A minibinder for an archaeal tRNA-splicing endonuclease

The target is a tRNA-splicing endonuclease from Archaea.

Target sequence: MAKKKAVKKKVAKKKTTMESKSKRKLVKAMLAETRVITEASDEAREFYNQSRFGSLQGDKVELSLLEALYLVEKKRLEVKSEAGRKISFESYLKKARKVEPNFWIRYLVFKDMRNRGYIVKTALKFGADFRVYDRGIKPGEDHAKWIIFPVHEASVYTWHEFSSKNRVAHSTKKKLLLAIVDDENDVTYYVCNWTKP

Starting binder sequence: MTEEERREIEERVREALREPDEAEFLARLRAIAARYPGASFAPERFADGDLVTAIKVGPPDDSSDGDMLAVFAARTRRGPKLKSLLIRAD

The predicted pose of the binder on its target:
């Protein structure tokens, strides 16, 4: 077994060299009315192929406003206007809030789950609940682990609103996860186990 | 539910969060839930080790004419957290 010690040492030196190889080419993208559309590149398609961000539209990837913001924060994406100008964070957020209700609260929850390593997909409609999948499980290959309902702690909600969310989760044999965002932008979760008689 | 009842539940949960043993913490939360008709207790563990729990107190049928209080207690790598959410009747 002397060979495996020498191989491990050389792998460590190779690991340093491989870490110097940059995969951090910024993917370029354009902000459309309600979506962010990437350039047609292998790096862009990796967002979908490796991590299930967005959807493939021909050779390009179409990202939600949530997904695009996350990738910008991760220094993986650069988003410009249709005129080719840089967009400030504040301008992007202002537009996103007009398009998607509760965008900021939803973004904080999206980011927290993605940072934990979960795959997060939204449903068809803006403002829809998130479907969350375990690490390494691809959408369509296995069932979502949770449906997440993001809320702010100061908000007043009705039984009807929560009952409808819980019913959807139950009917699809998924757990409903309530994500609560406070004024300090911290996210706390709990599993809803509310039974209807 | 009165404001006094809400504060009492929150304080009992906060006291339980001070328990250093996880099994005892969960047992205390289950006992708190058992004090209220129709209450439920739900723990969930994330892959990164965070433990999140909730106690729901409210009408047994979830669609009745009463308010519901949800008290969340989490033991996270950043420390314990407690929050509550009041859901008003329709």

All structures and binding changes described here come from computational prediction, not laboratory measurement.

Trial 1 applies S40E/A47R/A89P to the starting binder. Its loop residue A47 rests against target Y118 and hydrogen-bonds to it through the backbone, while S40 grazes target N193 and W194, and A89 grazes target W159. The combination is predicted to stabilize the complex and becomes the running best. R47 keeps the backbone bond, lies along target R116, G117 and Y118, and forms a salt bridge with target D134. Its reach and positive charge plausibly explain the gain, although the swaps are not separated and the binder's pose also shifts.

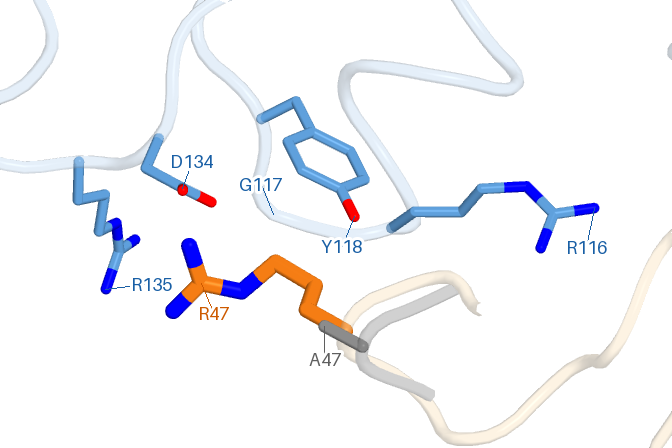
A47R beside target R116, Y118 and D134, with the old side chain in gray, the new one in orange and target residues in blue. These views use one predicted model apiece and draw its polar contacts as dashes; the discussion ignores those that don't recur across predictions.

Trial 2 tests E44Y/D48L/V52L. Binder E44 and D48 form salt bridges with target K175 and R116, respectively, and V52 touches target Y189. The variant scores far below the running best, with no reliable placement on the target. Removing the acidic partners of basic target residues is a likely cause, though the larger leucine at 52 may contribute.

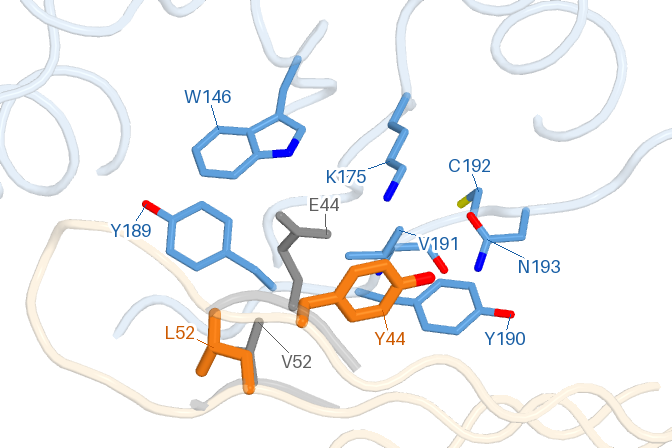
E44Y and V52L, overlaid on the earlier pose, near target W146, K175 and Y189.

Trial 3, R47W/K83N, replaces the arginine paired with target D134 and a lysine that has no lasting contact. A weaker binder is expected. W47 lies against target R116, Y118 and R135 but makes no bond to D134, while N83 hydrogen-bonds to target E153. The new contacts apparently do not repay the lost salt bridge.

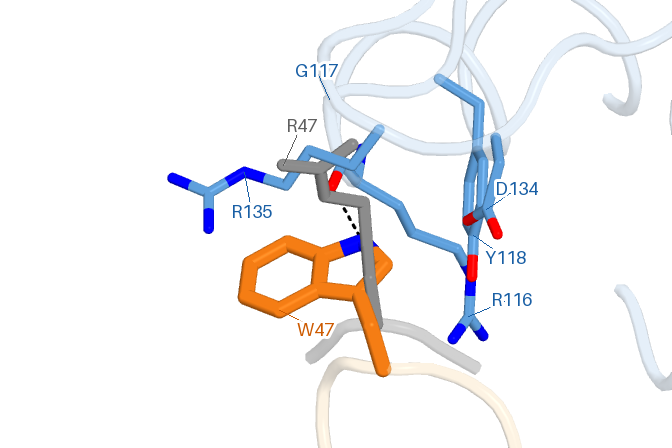
R47W among target R116, Y118, D134 and R135.

Trial 4 makes the swaps M68L/F72R in the binder's third strand, where M68 touches target W159 and W194, and F72 meets target Y190. The pair is predicted to be severely damaging, and the binding geometry becomes uncertain. Arginine probably fits poorly because it brings a charge to a largely nonpolar surface, though M68L may share the blame.

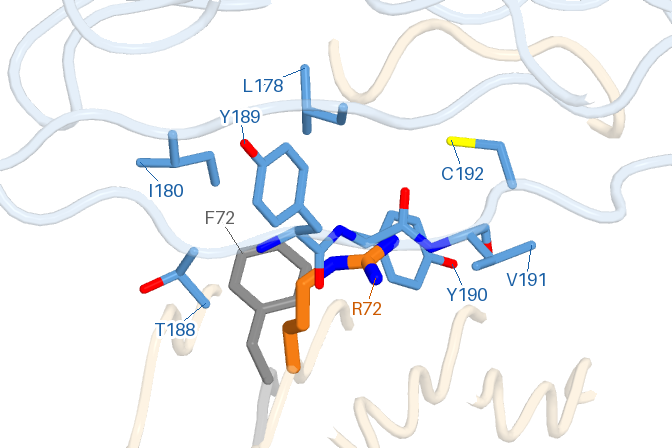
F72R, overlaid on the earlier pose, near target L178, I180 and Y190.

Trial 5 combines R47A/S63P/F72R. R47 bridges to target D134, S63 has no steady partner, and F72 sits against target Y190. These swaps are predicted to destabilize the complex greatly, leaving no dependable pose. The loss of both a salt bridge and an aromatic contact could account for this.

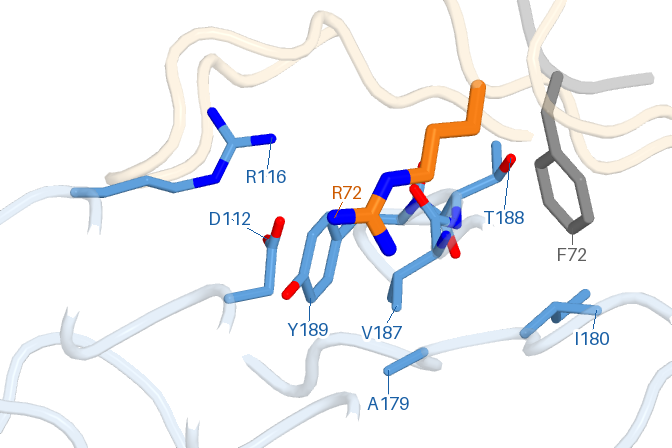
F72R, superimposed on the earlier pose, with target R116, I180 and Y189.

Trial 6 introduces R47K/A54L/F72I. A54 makes no persistent contact, whereas R47 and F72 engage target D134 and Y190, respectively. The design scores far below the running best and cannot be placed with confidence. Since every charge is preserved, shape is the likelier problem: isoleucine lacks a flat ring, lysine bonds differently from arginine, and leucine may crowd position 54.

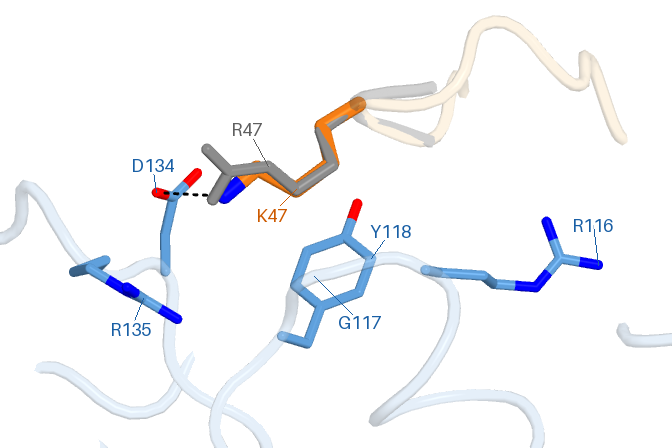
R47K beside target R116, Y118 and D134.

In trial 7, R47D/P89A reverses the charge facing target D134 and replaces a proline that has no stable contact. The change is predicted to be damaging. D47 retains the backbone bond to target Y118 and pairs with target K145, but it sits close to the like-charged D134. With A89 only brushing target W159, repulsion in place of attraction is the probable explanation.

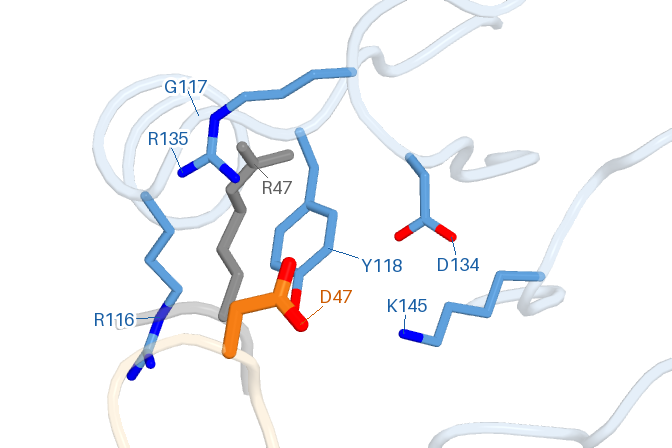
R47D with target Y118, D134 and K145.

Trial 8 tests D48I/L85F, at an aspartate paired with target R116 and a leucine touching target Y157. This variant is expected to be a much weaker binder, and no trustworthy pose emerges. The aspartate may matter for its charge or for the shape of its loop, but its effect cannot be separated from that of L85F.

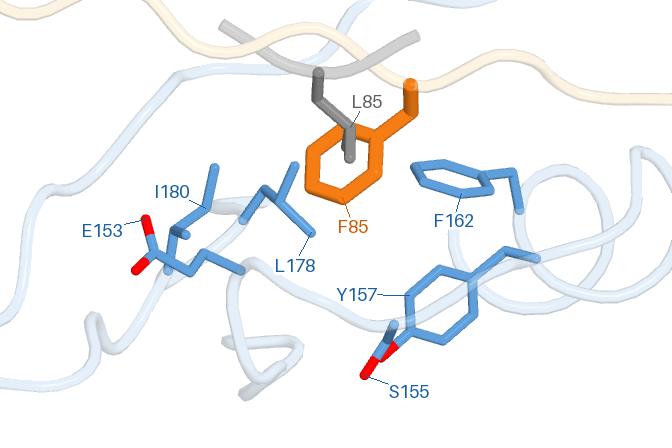
L85F near target Y157, F162 and L178.

Trial 9 applies E40Q/F46L/A54G. F46 nestles among target M113, R116, W146, L177 and Y189, E40 skims target N193 and W194, and A54 has no steady partner. The set is predicted to be advantageous and is carried forward. L46 keeps only its R116, W146 and Y189 contacts, Q40 still touches lightly, and G54 adds no lasting contact. Elsewhere, binder F72 reaches target L178 and binder R78 forms a salt bridge with target D186. The local contacts do not explain the gain; perhaps smaller side chains let the binder settle more favorably.

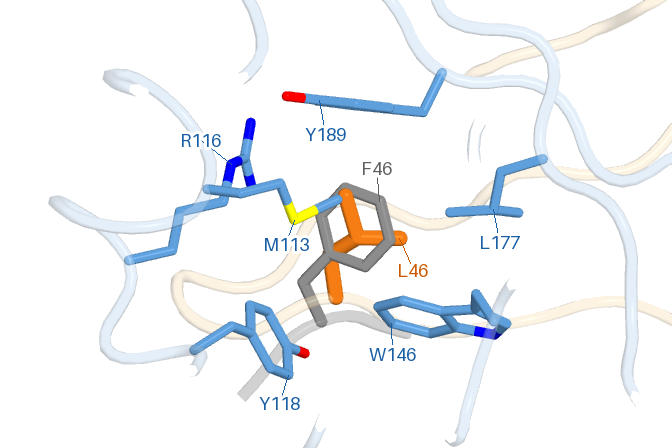
F46L among target M113, R116, W146, L177 and Y189.

Trial 10 is R47Y/L82S. R47 bonds to the target's R116 to Y118 segment and pairs with D134, while L82 scarcely reaches target Y190. The variant scores above the running best and replaces it. Y47 keeps the backbone bond to Y118, lies against target G117, Y118, D134 and R135, and hydrogen-bonds to D134 and the R135 backbone. S82 remains marginal. Although the swaps are not isolated, the contrast with tryptophan suggests that bonding to D134 matters more than positive charge or aromatic bulk alone.

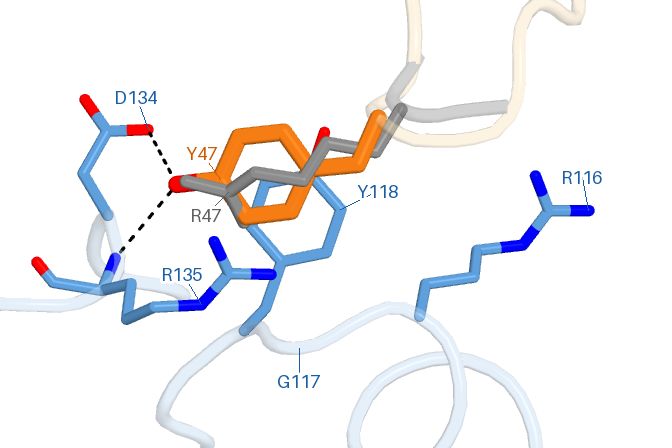
R47Y beside target G117, Y118, D134 and R135.

Trial 11 changes neighbors in the first strand with P43E/E44D. P43 grazes target K175 and V191, and E44 touches target W146 and V191 while pairing with K175. The swaps are predicted to stabilize the complex, and both join the running best. E43 makes a backbone hydrogen bond to K175, D44 keeps the salt bridge and hydrogen-bonds to W146, and binder A42 now meets target V191, C192 and N193. Removing proline frees a backbone amide, which together with the shorter acid may let the strand lie closer.

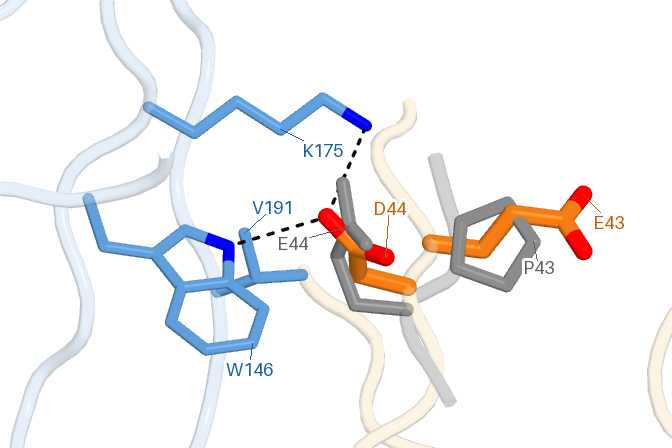
P43E and E44D with target W146, K175 and V191.

Trial 12, D48Y/S64W, alters loop residues that only brush target R116 and W159, respectively. A much weaker binder is expected, with no well-defined pose. Such faint contacts do not explain the loss, though large rings might crowd the interface or distort the loops.

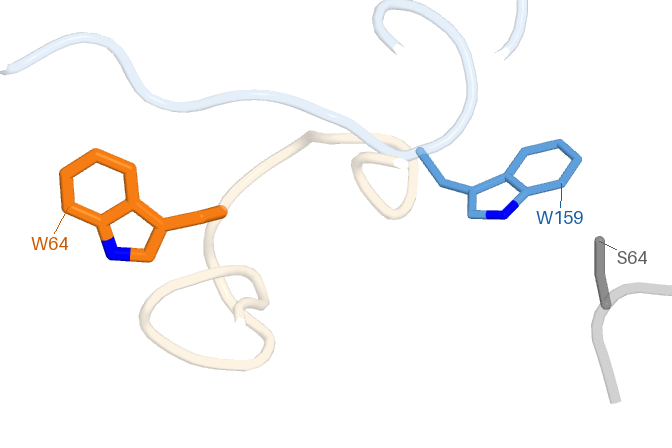
S64W, overlaid on the earlier pose, beside target W159.

Trial 13 combines D44E/V52W/L85P. D44 bonds to target W146 and K175, V52 lies over target Y189 to V191, and L85 touches target Y157. The result scores far below the running best, and its placement is unreliable. Glutamate at 44 is compatible with earlier designs, so suspicion falls on a bulky tryptophan in a snug site and a proline within a strand.

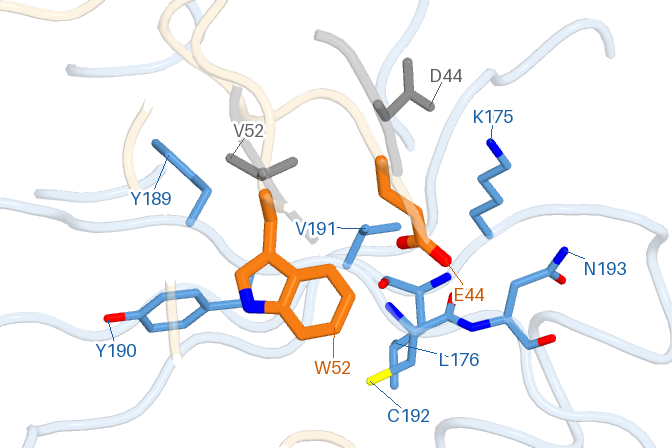
V52W and D44E, overlaid on the earlier pose, near target K175, Y189 and V191.

Trial 14 tests Y47D/F72R/K83A. Y47 bonds to target D134, F72 contacts target L178, Y190 and C192, and K83 leans on target I180 and Y190. The combination is predicted to be highly damaging and yields no credible pose. It probably compounds earlier liabilities, an acid near D134 and a charge on a nonpolar patch.

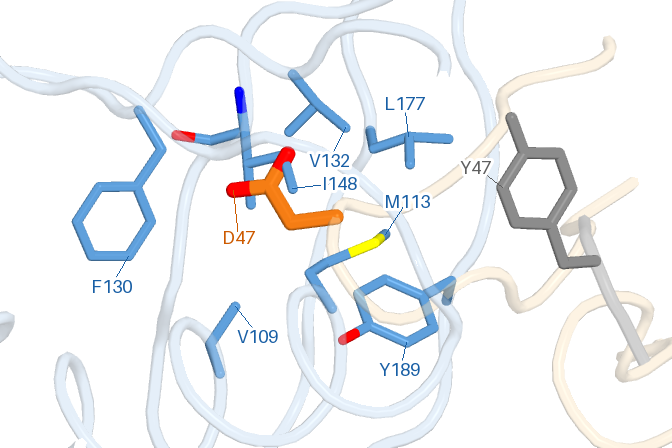
Y47D, superimposed on the earlier pose, with target M113, F130, L177 and Y189.

Trial 15 introduces D62Y/A73M/A74V. D62 rests on target W159, A74 sits against target Y190, and A73 just reaches that same ring. These swaps are predicted to destabilize the complex severely, leaving the new contacts unresolved. Every side chain grows, so crowding is a reasonable guess.

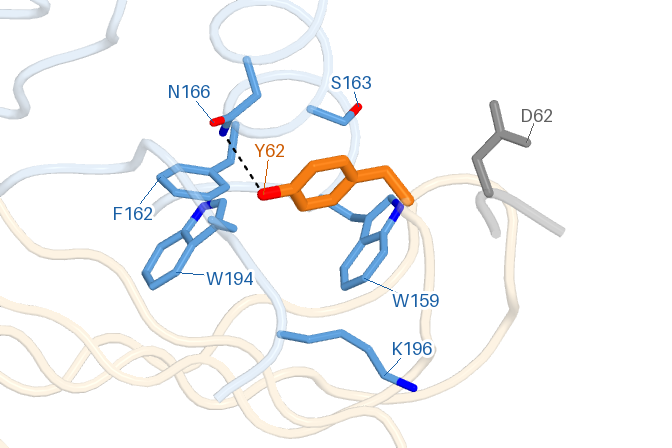
D62Y near target W159, F162 and W194.

Trial 16, E43D/Y47P, changes the residue whose backbone bonds to target K175 and the tyrosine bonded to target R116, Y118, D134 and R135. The variant scores below the running best. P47 touches target Y118 and W146 without any of those hydrogen bonds, and D43 loses the bond to K175. Proline has neither a backbone amide hydrogen nor a polar side chain, which likely accounts for part of the decline.

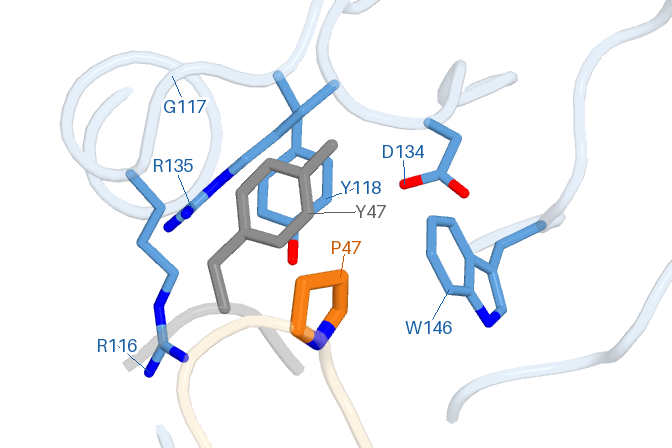
Y47P among target R116, Y118, D134 and W146.

Trial 17 applies F72W/R78L/I87V. F72 occupies the patch around target Y190, R78 bonds to target D186, V187 and T188, and I87 contacts target W159 and F162. The design is expected to be a far weaker binder and finds no convincing pose. An oversized ring, lost polar bonds and reduced nonpolar contact could each contribute.

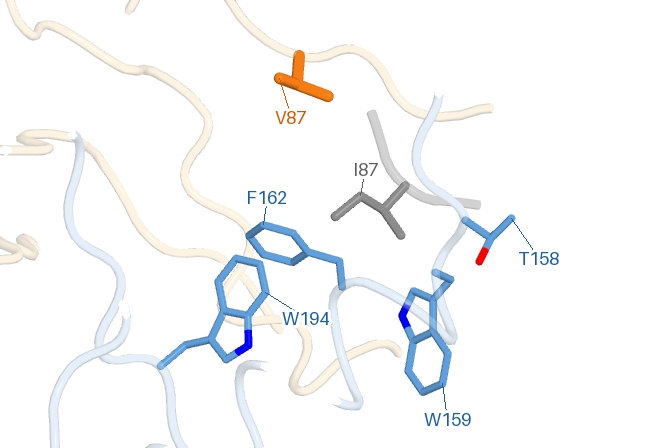
I87V, overlaid on the earlier pose, near target W159, F162 and W194.

Trial 18 tests R78Q/L85W, replacing the arginine paired with target D186 and the leucine against target Y157. The pair is predicted to be tolerated, scoring about level with the running best, which is retained. Q78 has no lasting contact, W85 reaches target F162 and L178, and binder D61, D62 and M68 each lose contact with a target partner. Either the R78 bonds are dispensable or the new aromatic packing offsets their loss.

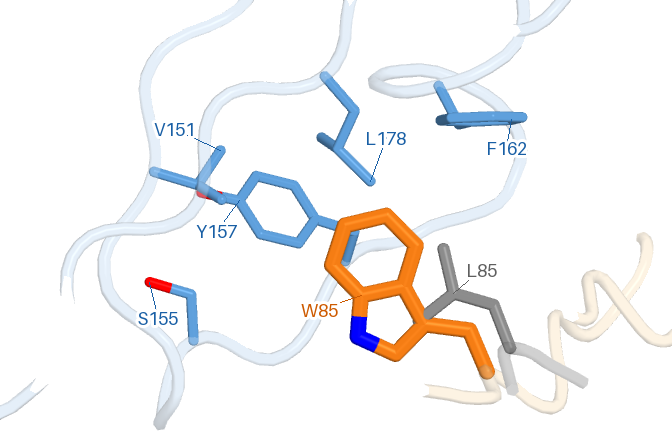
L85W beside target Y157, F162 and L178.

The overall best is the design from trial 11, which carries S40Q/P43E/E44D/F46L/A47Y/A54G/L82S/A89P relative to the start. It scores far above the starting binder, and its interface is predicted with confidence.

Final binder sequence: MTEEERREIEERVREALREPDEAEFLARLRAIAARYPGAQFAEDRLYDGDLVTGIKVGPPDDSSDGDMLAVFAARTRRGPKSKSLLIRPD

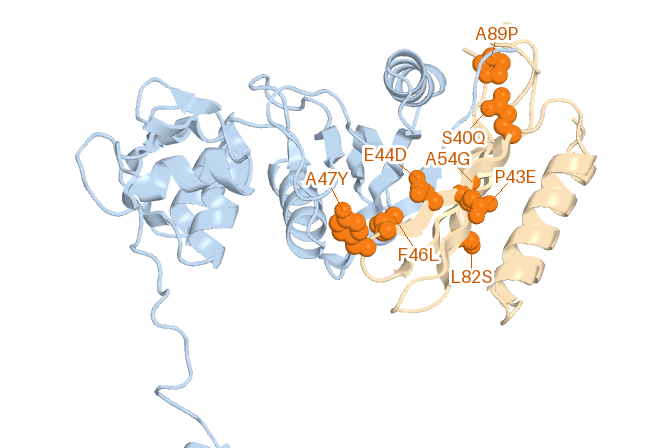
The final complex, with the target in pale blue, the binder in pale orange and side chains that differ from the start as orange spheres.

The predictions favor a binder that lies close along the target strand around Y189 to C192, although every trial changes several residues and individual preferences remain inferences. Compact binder residues line this strand: A42, V52, A74 and G54, whose backbone pairs with that of target V191. Nonpolar side chains cover the adjoining surface, with F72 on target L178 and Y190, M68 on target W159 and W194, and I87 on target W159 and F162. Leucine suffices at 46, beside target W146 and Y189, and position 85 can accommodate tryptophan, at least alongside R78Q.

Among polar contacts, the predictions favor a residue at 47 that bonds to target D134 while keeping its backbone bond to Y118, with tyrosine in the best design and arginine also suitable. They also favor E43 and D44 by target K175, and aspartates at 48 and 50 near target R116. The swaps to avoid are those seen only in designs predicted to bind more weakly, notably an acid or proline at 47, a hydrophobic residue at 48, added bulk at 52, 54 or 74, proline at 85, and replacement of F72, whether by arginine, isoleucine or tryptophan.